# Mutations in an antibody Fv directed at a Clostridioides difficile sensor histidine kinase

The target is a sensor histidine kinase from Clostridioides difficile, and the sequence used may represent one domain of the protein. The site is a surface of strands and loops bordered by helical residues, where charged side chains lie close to exposed backbone and small nonpolar patches.

Target sequence: IIRNNCYLLKDNVTMEEVNDCVKSIESNVDRASNIITNLLNFARISDDNLEHINIKNFIENIVKLQYKMLQLKNVEIKIDSEHNLICYINGESLKHVFINLISNSIDAIHQDGKIIIYCYEKNHCLFIDFKDNGEGIKEDVLKDIFNPFYTTKPIGEGTGLGLYITYNEIKKNNGDISVESKLGVGTCFHIKIPLNKEVTI

Starting Fv: VH: QVQLVESGGGVVQPGRSLRLSCAASGFTFSDYPMHWVRQTPDRGLEWVAIIAAAGGKGFYADSVKGRFTISRDNYKNTLYLQMNSLRAEDTAVYFCARPGDGEFPFPTFAYWGQGTLVTVSS VL: DIQMTQSPSTLSASVGDRVTITCRASQSIDNNLAWYQQKPGKAPKLLIYKASNLHTGVPSRFSGSGSGTEFTLTISGLQPDDFVTYYCLQDYDEATFGQGTKVEIK

Predicted complex (target, then binder):
Amino acid sequence: IIRNNCYLLKDNVTMEEVNDCVKSIESNVDRASNIITNLLNFARISDDNLEHINIKNFIENIVKLQYKMLQLKNVEIKIDSEHNLICYINGESLKHVFINLISNSIDAIHQDGKIIIYCYEKNHCLFIDFKDNGEGIKEDVLKDIFNPFYTTKPIGEGTGLGLYITYNEIKKNNGDISVESKLGVGTCFHIKIPLNKEVTI
Amino acid sequence: QVQLVESGGGVVQPGRSLRLSCAASGFTFSDYPMHWVRQTPDRGLEWVAIIAAAGGKGFYADSVKGRFTISRDNYKNTLYLQMNSLRAEDTAVYFCARPGDGEFPFPTFAYWGQGTLVTVSS
Amino acid sequence: DIQMTQSPSTLSASVGDRVTITCRASQSIDNNLAWYQQKPGKAPKLLIYKASNLHTGVPSRFSGSGSGTEFTLTISGLQPDDFVTYYCLQDYDEATFGQGTKVEIK
Repeated sequence: IIRNNCYLLKDNVTMEEVNDCVKSIESNVDRASNIITNLLNFARISDDNLEHINIKNFIENIVKLQYKMLQLKNVEIKIDSEHNLICYINGESLKHVFINLISNSIDAIHQDGKIIIYCYEKNHCLFIDFKDNGEGIKEDVLKDIFNPFYTTKPIGEGTGLGLYITYNEIKKNNGDISVESKLGVGTCFHIKIPLNKEVTI
Repeated sequence: QVQLVESGGGVVQPGRSLRLSCAASGFTFSDYPMHWVRQTPDRGLEWVAIIAAAGGKGFYADSVKGRFTISRDNYKNTLYLQMNSLRAEDTAVYFCARPGDGEFPFPTFAYWGQGTLVTVSS
Repeated sequence: DIQMTQSPSTLSASVGDRVTITCRASQSIDNNLAWYQQKPGKAPKLLIYKASNLHTGVPSRFSGSGSGTEFTLTISGLQPDDFVTYYCLQDYDEATFGQGTKVEIK
């Protein structure tokens, strides 16, 4: 887009056309700057700081941070976790994962929807099923949703980095993430994170 | 028990509009996506549209895209299909349908209404 | 669109017979296939989902098998109420139905 607007400015153009091209260039520079900033912040996000986390309380605190947007769209979140599920994991990584997933679900729900977060421990792994009843994702697109800069949102409304960051945060913690989705039905992310043993060294 | 009752069918001329309704009861309507499916003797069963549990943008079969609009009112427990620019080929029995319970995202079309007949003829 | 082709279109049988209905997909749909029964003047009724799972309340004489592109509905010991029309459905992508198979009494 920027190169095309620069090309147009090399011709005989009106002042209105110049102003339109400048606005387009500025918007795309701002978008590129935001993408770069998000990448740089991602590269610095994982201080490998492991901590003991009560999973239910941890998610509840993150939900409080999103409360205004959830209320504006009348989105209900239900957290179904084992009582006193305490995990030794990277809290900052998990925080970014939940913020990004909640934000994506709010966008997919539009209004008056539900998010269900089911957490449990099995075989020394934390399992998280993150389900929304939003508009869903088409089957032929599912393989691309974790790619950097991939977005179905209008130009300027999304960076396409949220799910890429989520994927990398999970992988940095030796976990796995997968997705099931259907148009009009909703989306479910399946997350598996191996639990760390307490470190004496 | 799950009940779905369609209404609003009738005889209309080509190019005209018709709005179908589906009244839902016996379940929490706002928890489920909803579908419209139609049936003719010569083309059989054809999926028409889906809307998410919360509402919002509908998704449509190519044959009705741009002409039909699915919507819902979760306070009235009612599903709608607005059918514009009707054609003879839209003549069918129209059903509303709900998915089943269980592991996400299946099963599809577990509960159906009785259907309402739409006839598009000169 | 994924096309679903049923065979046969019509099947004649007697009470007590074992019959099979075949459904073929134009591409692999894994196990994303359902079978429906429809009585005249009524809405379709779900029998089988995910190729082989019996829906709640469906008699055990109904069974489904297959994966990929070829699927079979088997009815063991036909009953009088079974002489109706059967449809397959894929829900791997946008849902599409087969053209139907009518089971008639001989």

Binder residues carry the prefix HC (heavy chain) or LC (light chain), and unprefixed residues belong to the target. Numbering is sequential along each chain and follows no antibody scheme. All structures and binding effects described here are computed, and however reasonable they look, none has been measured.

In the starting model, CDR-H2 lies along the loops bearing D112, N133, E135 and G184, while HC F104 in CDR-H3 rests against the strands. HC D31 forms a salt bridge with K114, and LC D91 forms one with K182. Each design is built from, and compared with, the baseline, meaning the best sequence up to that point.

## 1. HC A52R

HC A52R is predicted to be advantageous. The original alanine in CDR-H2 touches only G184. Arginine keeps that contact, extends along I109, G134 and E135, and hydrogen-bonds to the backbone of I109, D112 and N133, while HC F59 loses its contact with E135. The gain probably comes from placing hydrogen-bond donors within reach of exposed backbone carbonyls. This design becomes the baseline.

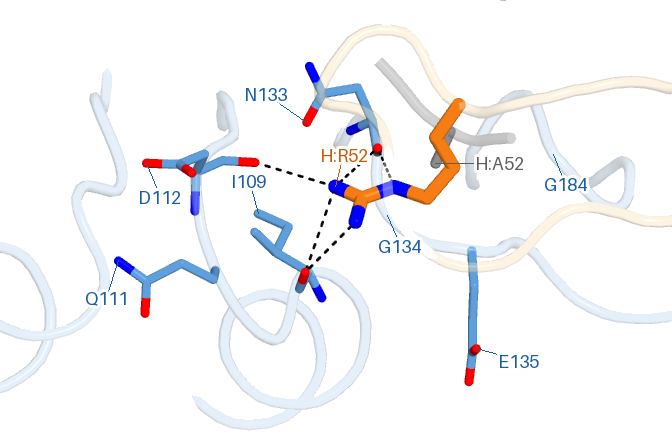
HC A52R is shown near I109, D112, N133 and G184, with the old side chain in gray, the new one in orange and target residues in blue. Each close-up shows one of several predicted models, with close polar atoms joined by dashes; the text goes by what most predictions agree on, which may be fewer bonds.

## 2. HC R52K+F104Y

HC R52K+F104Y scores far below the baseline. Lysine retains the hydrogen bond to the I109 backbone and the G184 contact, but loses the bonds to D112 and N133, consistent with a single amine spanning less backbone than a guanidinium group. In CDR-H3, tyrosine bonds to the D132 backbone and touches K131 and C188, but gives up the phenylalanine's contacts with E180, S181, V185 and G186. Its hydroxyl may draw the ring out of position. Either mutation could account for the decline, and neither is kept.

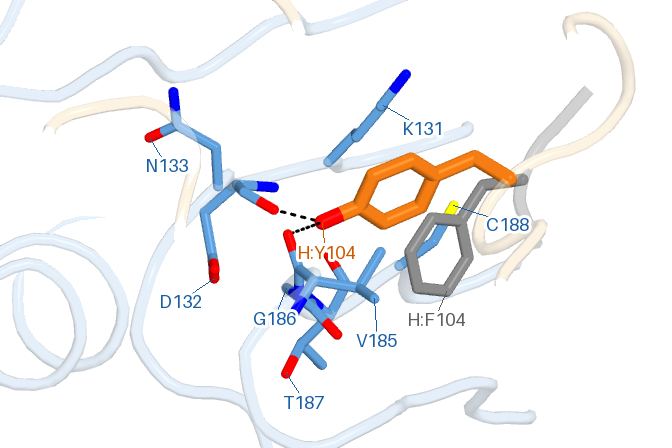
HC F104Y is shown with K131, D132, V185, G186 and C188.

## 3. HC A54N+T108S

With HC A54N+T108S, predicted binding is stronger. In CDR-H2, asparagine preserves the alanine's contact with D112 and adds hydrogen bonds to the backbone of Q111 and D112, as HC R52 releases its own bond to D112. In CDR-H3, serine hydrogen-bonds to K182, whereas threonine has no persistent target contact. Both small polar groups appear to suit their surroundings, but their contributions cannot be separated. Both enter the baseline.

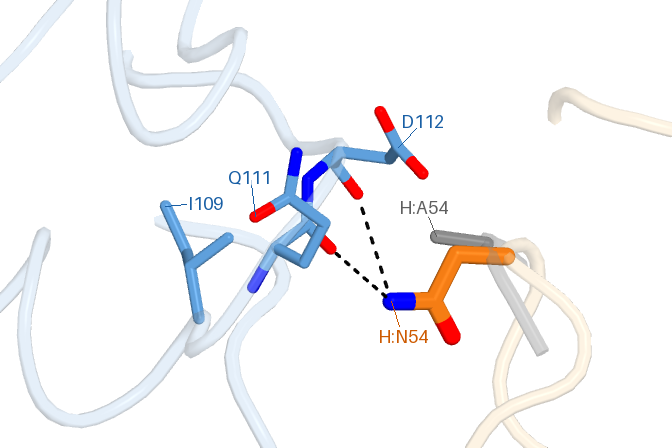
HC A54N is shown beside I109, Q111 and D112.

## 4. HC R52T

HC R52T is predicted to be tolerated, scoring about level with the baseline. Threonine still touches E135 and G184, but lacks the arginine's hydrogen bonds to the I109 and N133 backbone. HC N54 now bonds to the I109 backbone instead, which may compensate. In this background, position 52 therefore does not seem to require a positive charge. The baseline retains arginine.

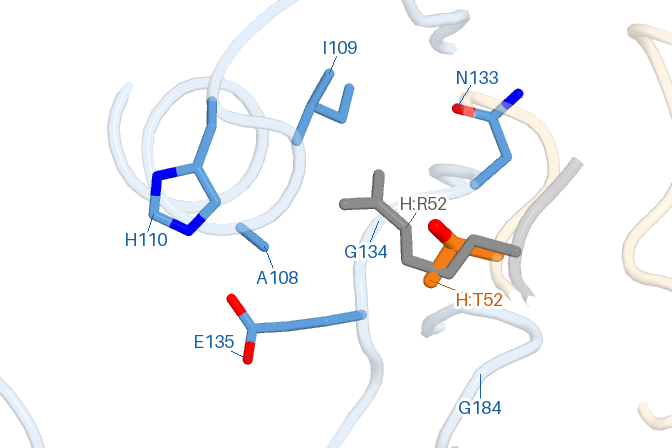
HC R52T is shown with I109, N133, E135 and G184.

## 5. HC G102H + LC D91E

HC G102H + LC D91E leaves predicted binding essentially unchanged. The CDR-H3 glycine only grazes K131, and histidine finds no lasting partner. In CDR-L3, glutamate preserves the backbone hydrogen bond to K182 but loses the aspartate's salt bridge, perhaps because the extra methylene displaces the carboxylate. The bridge appears dispensable here, although offsetting effects of the two mutations cannot be excluded. Neither is carried forward.

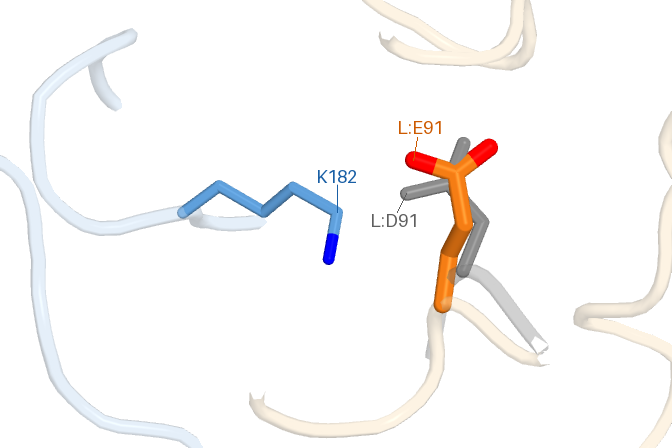
LC D91E is shown next to K182.

## 6. LC D91Y

LC D91Y is predicted to be severely damaging. Like glutamate, tyrosine keeps the backbone hydrogen bond to K182 and lacks the salt bridge, so the contacts alone do not explain the different outcomes. The ring may be too bulky for this part of CDR-L3, or an acidic group may help near K182 even without direct pairing. Aspartate stays.

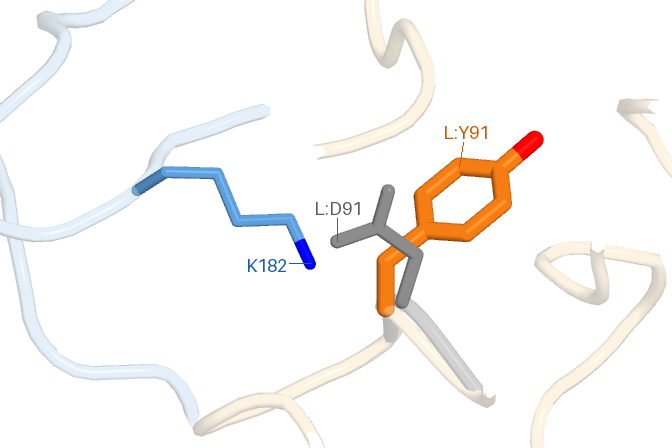
LC D91Y is shown next to K182.

## 7. HC F104V

The HC F104V design is much less likely to bind, by the model. Phenylalanine covers K131, E180, S181 and the stretch from V185 to C188. Valine still touches E180, V185, T187 and C188, but no longer reaches K131, S181 or G186, and HC P105 loses E180. HC E103 gains a backbone hydrogen bond to K131 and a contact with C188, yet also approaches the like-charged D129.

A flat ring can lie close over a glycine such as G186, and a short branched side chain probably cannot fill that space. The mutation is discarded.

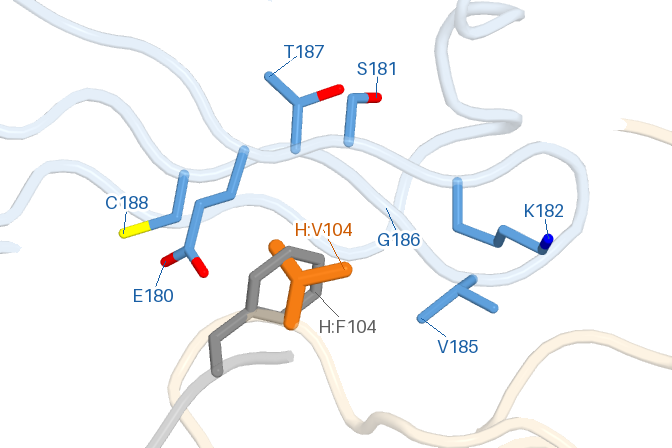
HC F104V is shown against E180, S181, V185, G186, T187 and C188.

## 8. HC R52F

HC R52F is computed to be highly unfavorable. The Fv adopts a different pose, with phenylalanine against Q66, M69, S103 and I106, and the arginine's contacts with I109, N133, G134, E135 and G184 disappear. Since the shorter threonine is tolerated, lost arginine contacts are unlikely to be the whole cause. A rigid nonpolar ring probably fits poorly among the backbone groups of the original site. The baseline is unchanged.

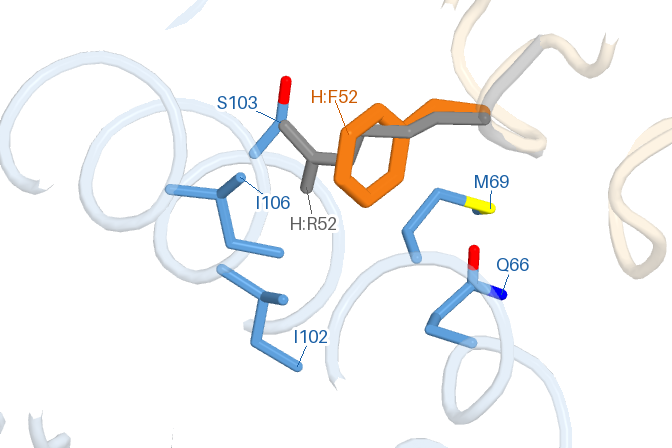
HC R52F is shown with Q66, M69, S103 and I106, with the old binder superimposed on the new pose.

## 9. HC F59Y

HC F59Y scores about the same as the baseline. Both rings sit against L183 and G184 from CDR-H2, and the tyrosine hydroxyl adds a hydrogen bond to the E135 backbone. That bond may merely repay the cost of removing water from the groups involved. Phenylalanine is retained.

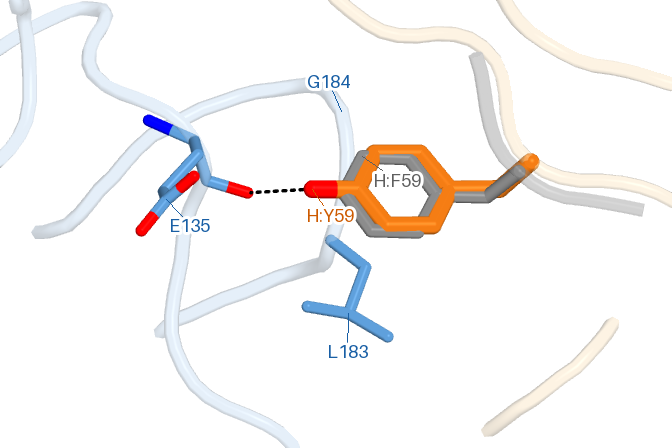
HC F59Y is shown with E135, L183 and G184.

## 10. HC P105R

Predicted binding is much weaker with HC P105R. The CDR-H3 proline nestles against E180 and K182, whereas arginine touches V185 and forms no salt bridge with E180. The changes spread across the interface: HC D31 loses its bridge to K114, and HC N54 no longer rests against D112. New contacts of HC F59 with E135, HC F106 with K182 and LC D93 with E139 do not make up the difference. Proline may hold the loop in a shape that fits the strands, and it remains in the baseline.

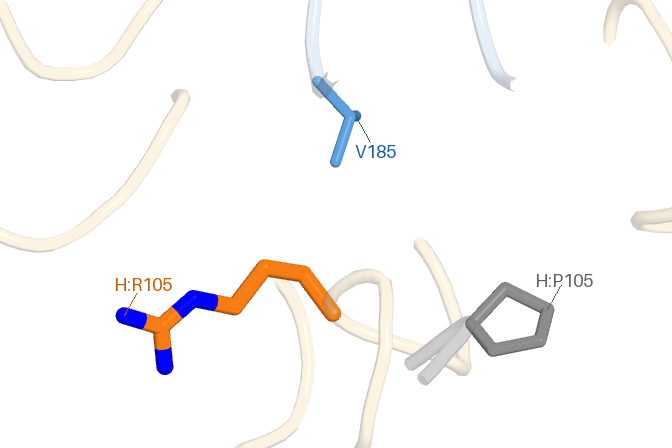
HC P105R is shown with V185, with the old binder superimposed on the new pose.

## 11. HC F106P

HC F106P is computed to be favorable. The phenylalanine has only marginal contact with K131, and proline has no consistent target contact, so direct interactions do not explain the gain. A further proline may restrict CDR-H3 to a suitable conformation, or removing a little-used ring may relieve crowding. The mutation joins the baseline.

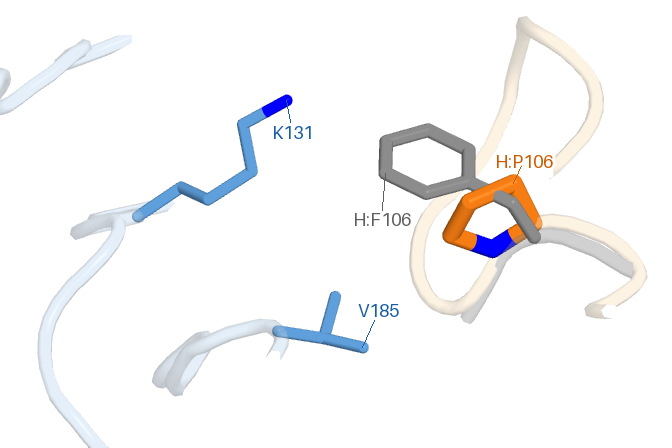
HC F106P is shown with K131 and V185.

## 12. HC P105Q

HC P105Q scores far below the baseline. Glutamine keeps the proline's contact with E180 but loses K182. The neighboring HC F104 leaves E180 and S181 and picks up Y118, D129 and H190, and a salt bridge that HC K57 makes with E135 in the baseline is lost. With both arginine and glutamine faring poorly, the likely explanation is that the compact, constrained proline positions the loop in a way that flexible side chains do not. The mutation is not kept.

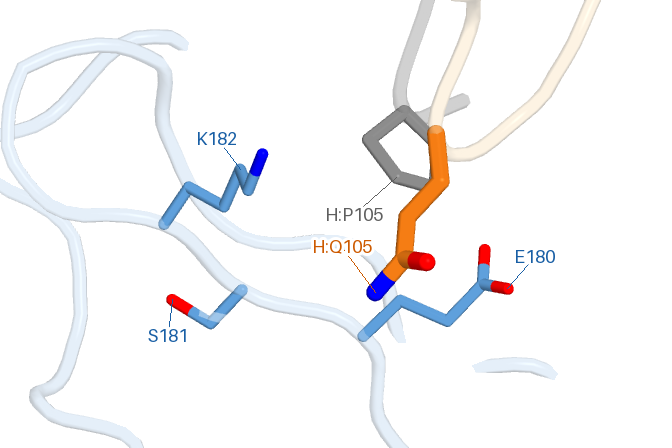
HC P105Q is shown beside E180, S181 and K182.

## 13. HC D31Q + LC Y92Q

The HC D31Q + LC Y92Q design is less likely to bind, by the model. In CDR-H1, neutral glutamine loses the aspartate's salt bridge with K114 and makes no stable contact in its place. In CDR-L3, glutamine still touches E139 but lacks the tyrosine's hydrogen bond to it. The HC K57 bridge to E135 also breaks, although HC S108 recovers a bond to K182 that has faded in the baseline. The lost polar pairings plausibly explain the decline, but it cannot be assigned to one mutation. Both are dropped.

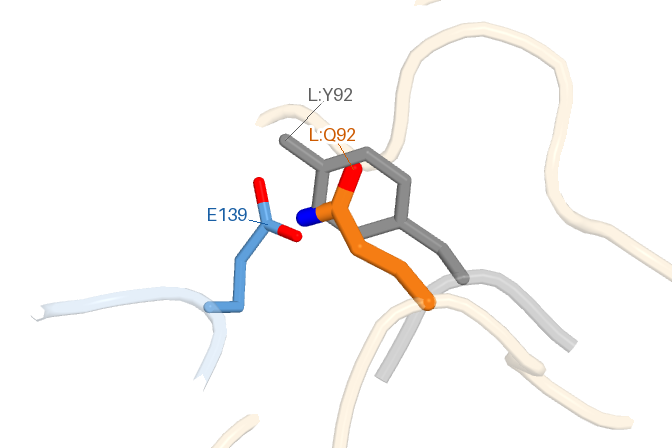
LC Y92Q is shown next to E139.

## 14. HC F59L+S108D

HC F59L+S108D is predicted to be damaging. Leucine keeps the contact with L183 but not with G184, which both phenylalanine and tyrosine cover. Aspartate turns the serine's faint contact with K182 into a salt bridge, but LC D91 loses its bridge to that same lysine, and HC K57 loses its bridge to E135. The new acid thus seems to replace an existing partner of K182. Which mutation costs more is unresolved, and neither is adopted.

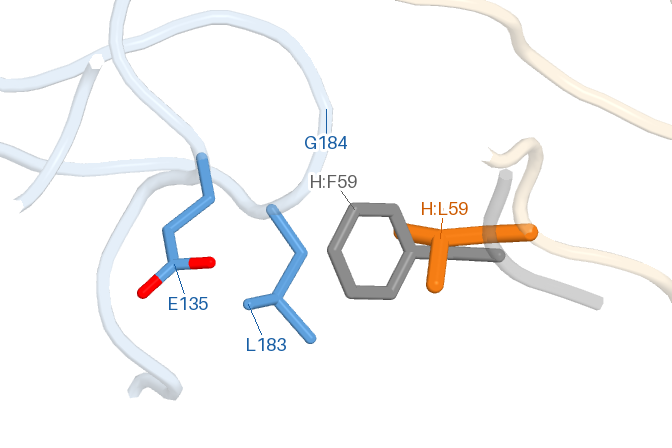
HC F59L is shown with E135, L183 and G184.

## Final design and requirements of the site

The best design overall is design 11, which carries HC A52R+A54N+F106P+T108S and an unchanged light chain. It scores far above the starting Fv, and its interface is predicted with confidence.

Final Fv: VH: QVQLVESGGGVVQPGRSLRLSCAASGFTFSDYPMHWVRQTPDRGLEWVAIIRANGGKGFYADSVKGRFTISRDNYKNTLYLQMNSLRAEDTAVYFCARPGDGEFPPPSFAYWGQGTLVTVSS VL: DIQMTQSPSTLSASVGDRVTITCRASQSIDNNLAWYQQKPGKAPKLLIYKASNLHTGVPSRFSGSGSGTEFTLTISGLQPDDFVTYYCLQDYDEATFGQGTKVEIK

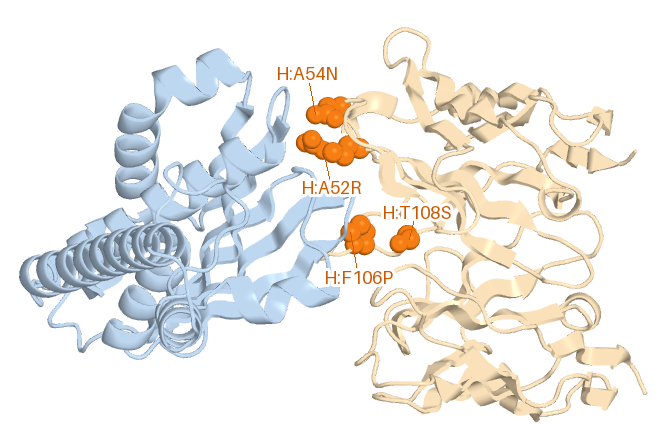
The final complex is shown with the target in pale blue, the binder in pale orange and the side chains that differ from the start as orange spheres.

Against the strands, the predictions favor phenylalanine at HC 104, covering K131, E180, S181 and V185 to C188, followed by proline at HC 105 against E180 and K182. Proline is also preferred to phenylalanine at HC 106, probably for an indirect reason. Around L183, G184 and V185, the model places nonpolar side chains: HC P33, HC I50 and an aromatic ring at HC 59, where phenylalanine and tyrosine perform alike.

At the exposed backbone of I109, Q111, D112 and N133, the predictions favor hydrogen-bond donors in CDR-H2. Arginine at HC 52 serves this role, and threonine is tolerated there when HC N54 is present. HC N54 and HC S108 are supported only as a pair, and the serine's bond to K182 does not persist in the final model. The remaining polar contacts join HC D31 to K114, HC K57 to E135, LC Y92 to E139 and LC D91 to K182, with an acidic residue apparently preferred at LC 91.

The predictions argue most strongly against phenylalanine at HC 52, tyrosine at LC 91, valine at HC 104 and long, flexible replacements for HC P105. They also caution against adding a hydrogen bond or salt bridge at the expense of existing contacts, since a new polar interaction does not by itself ensure stronger predicted binding.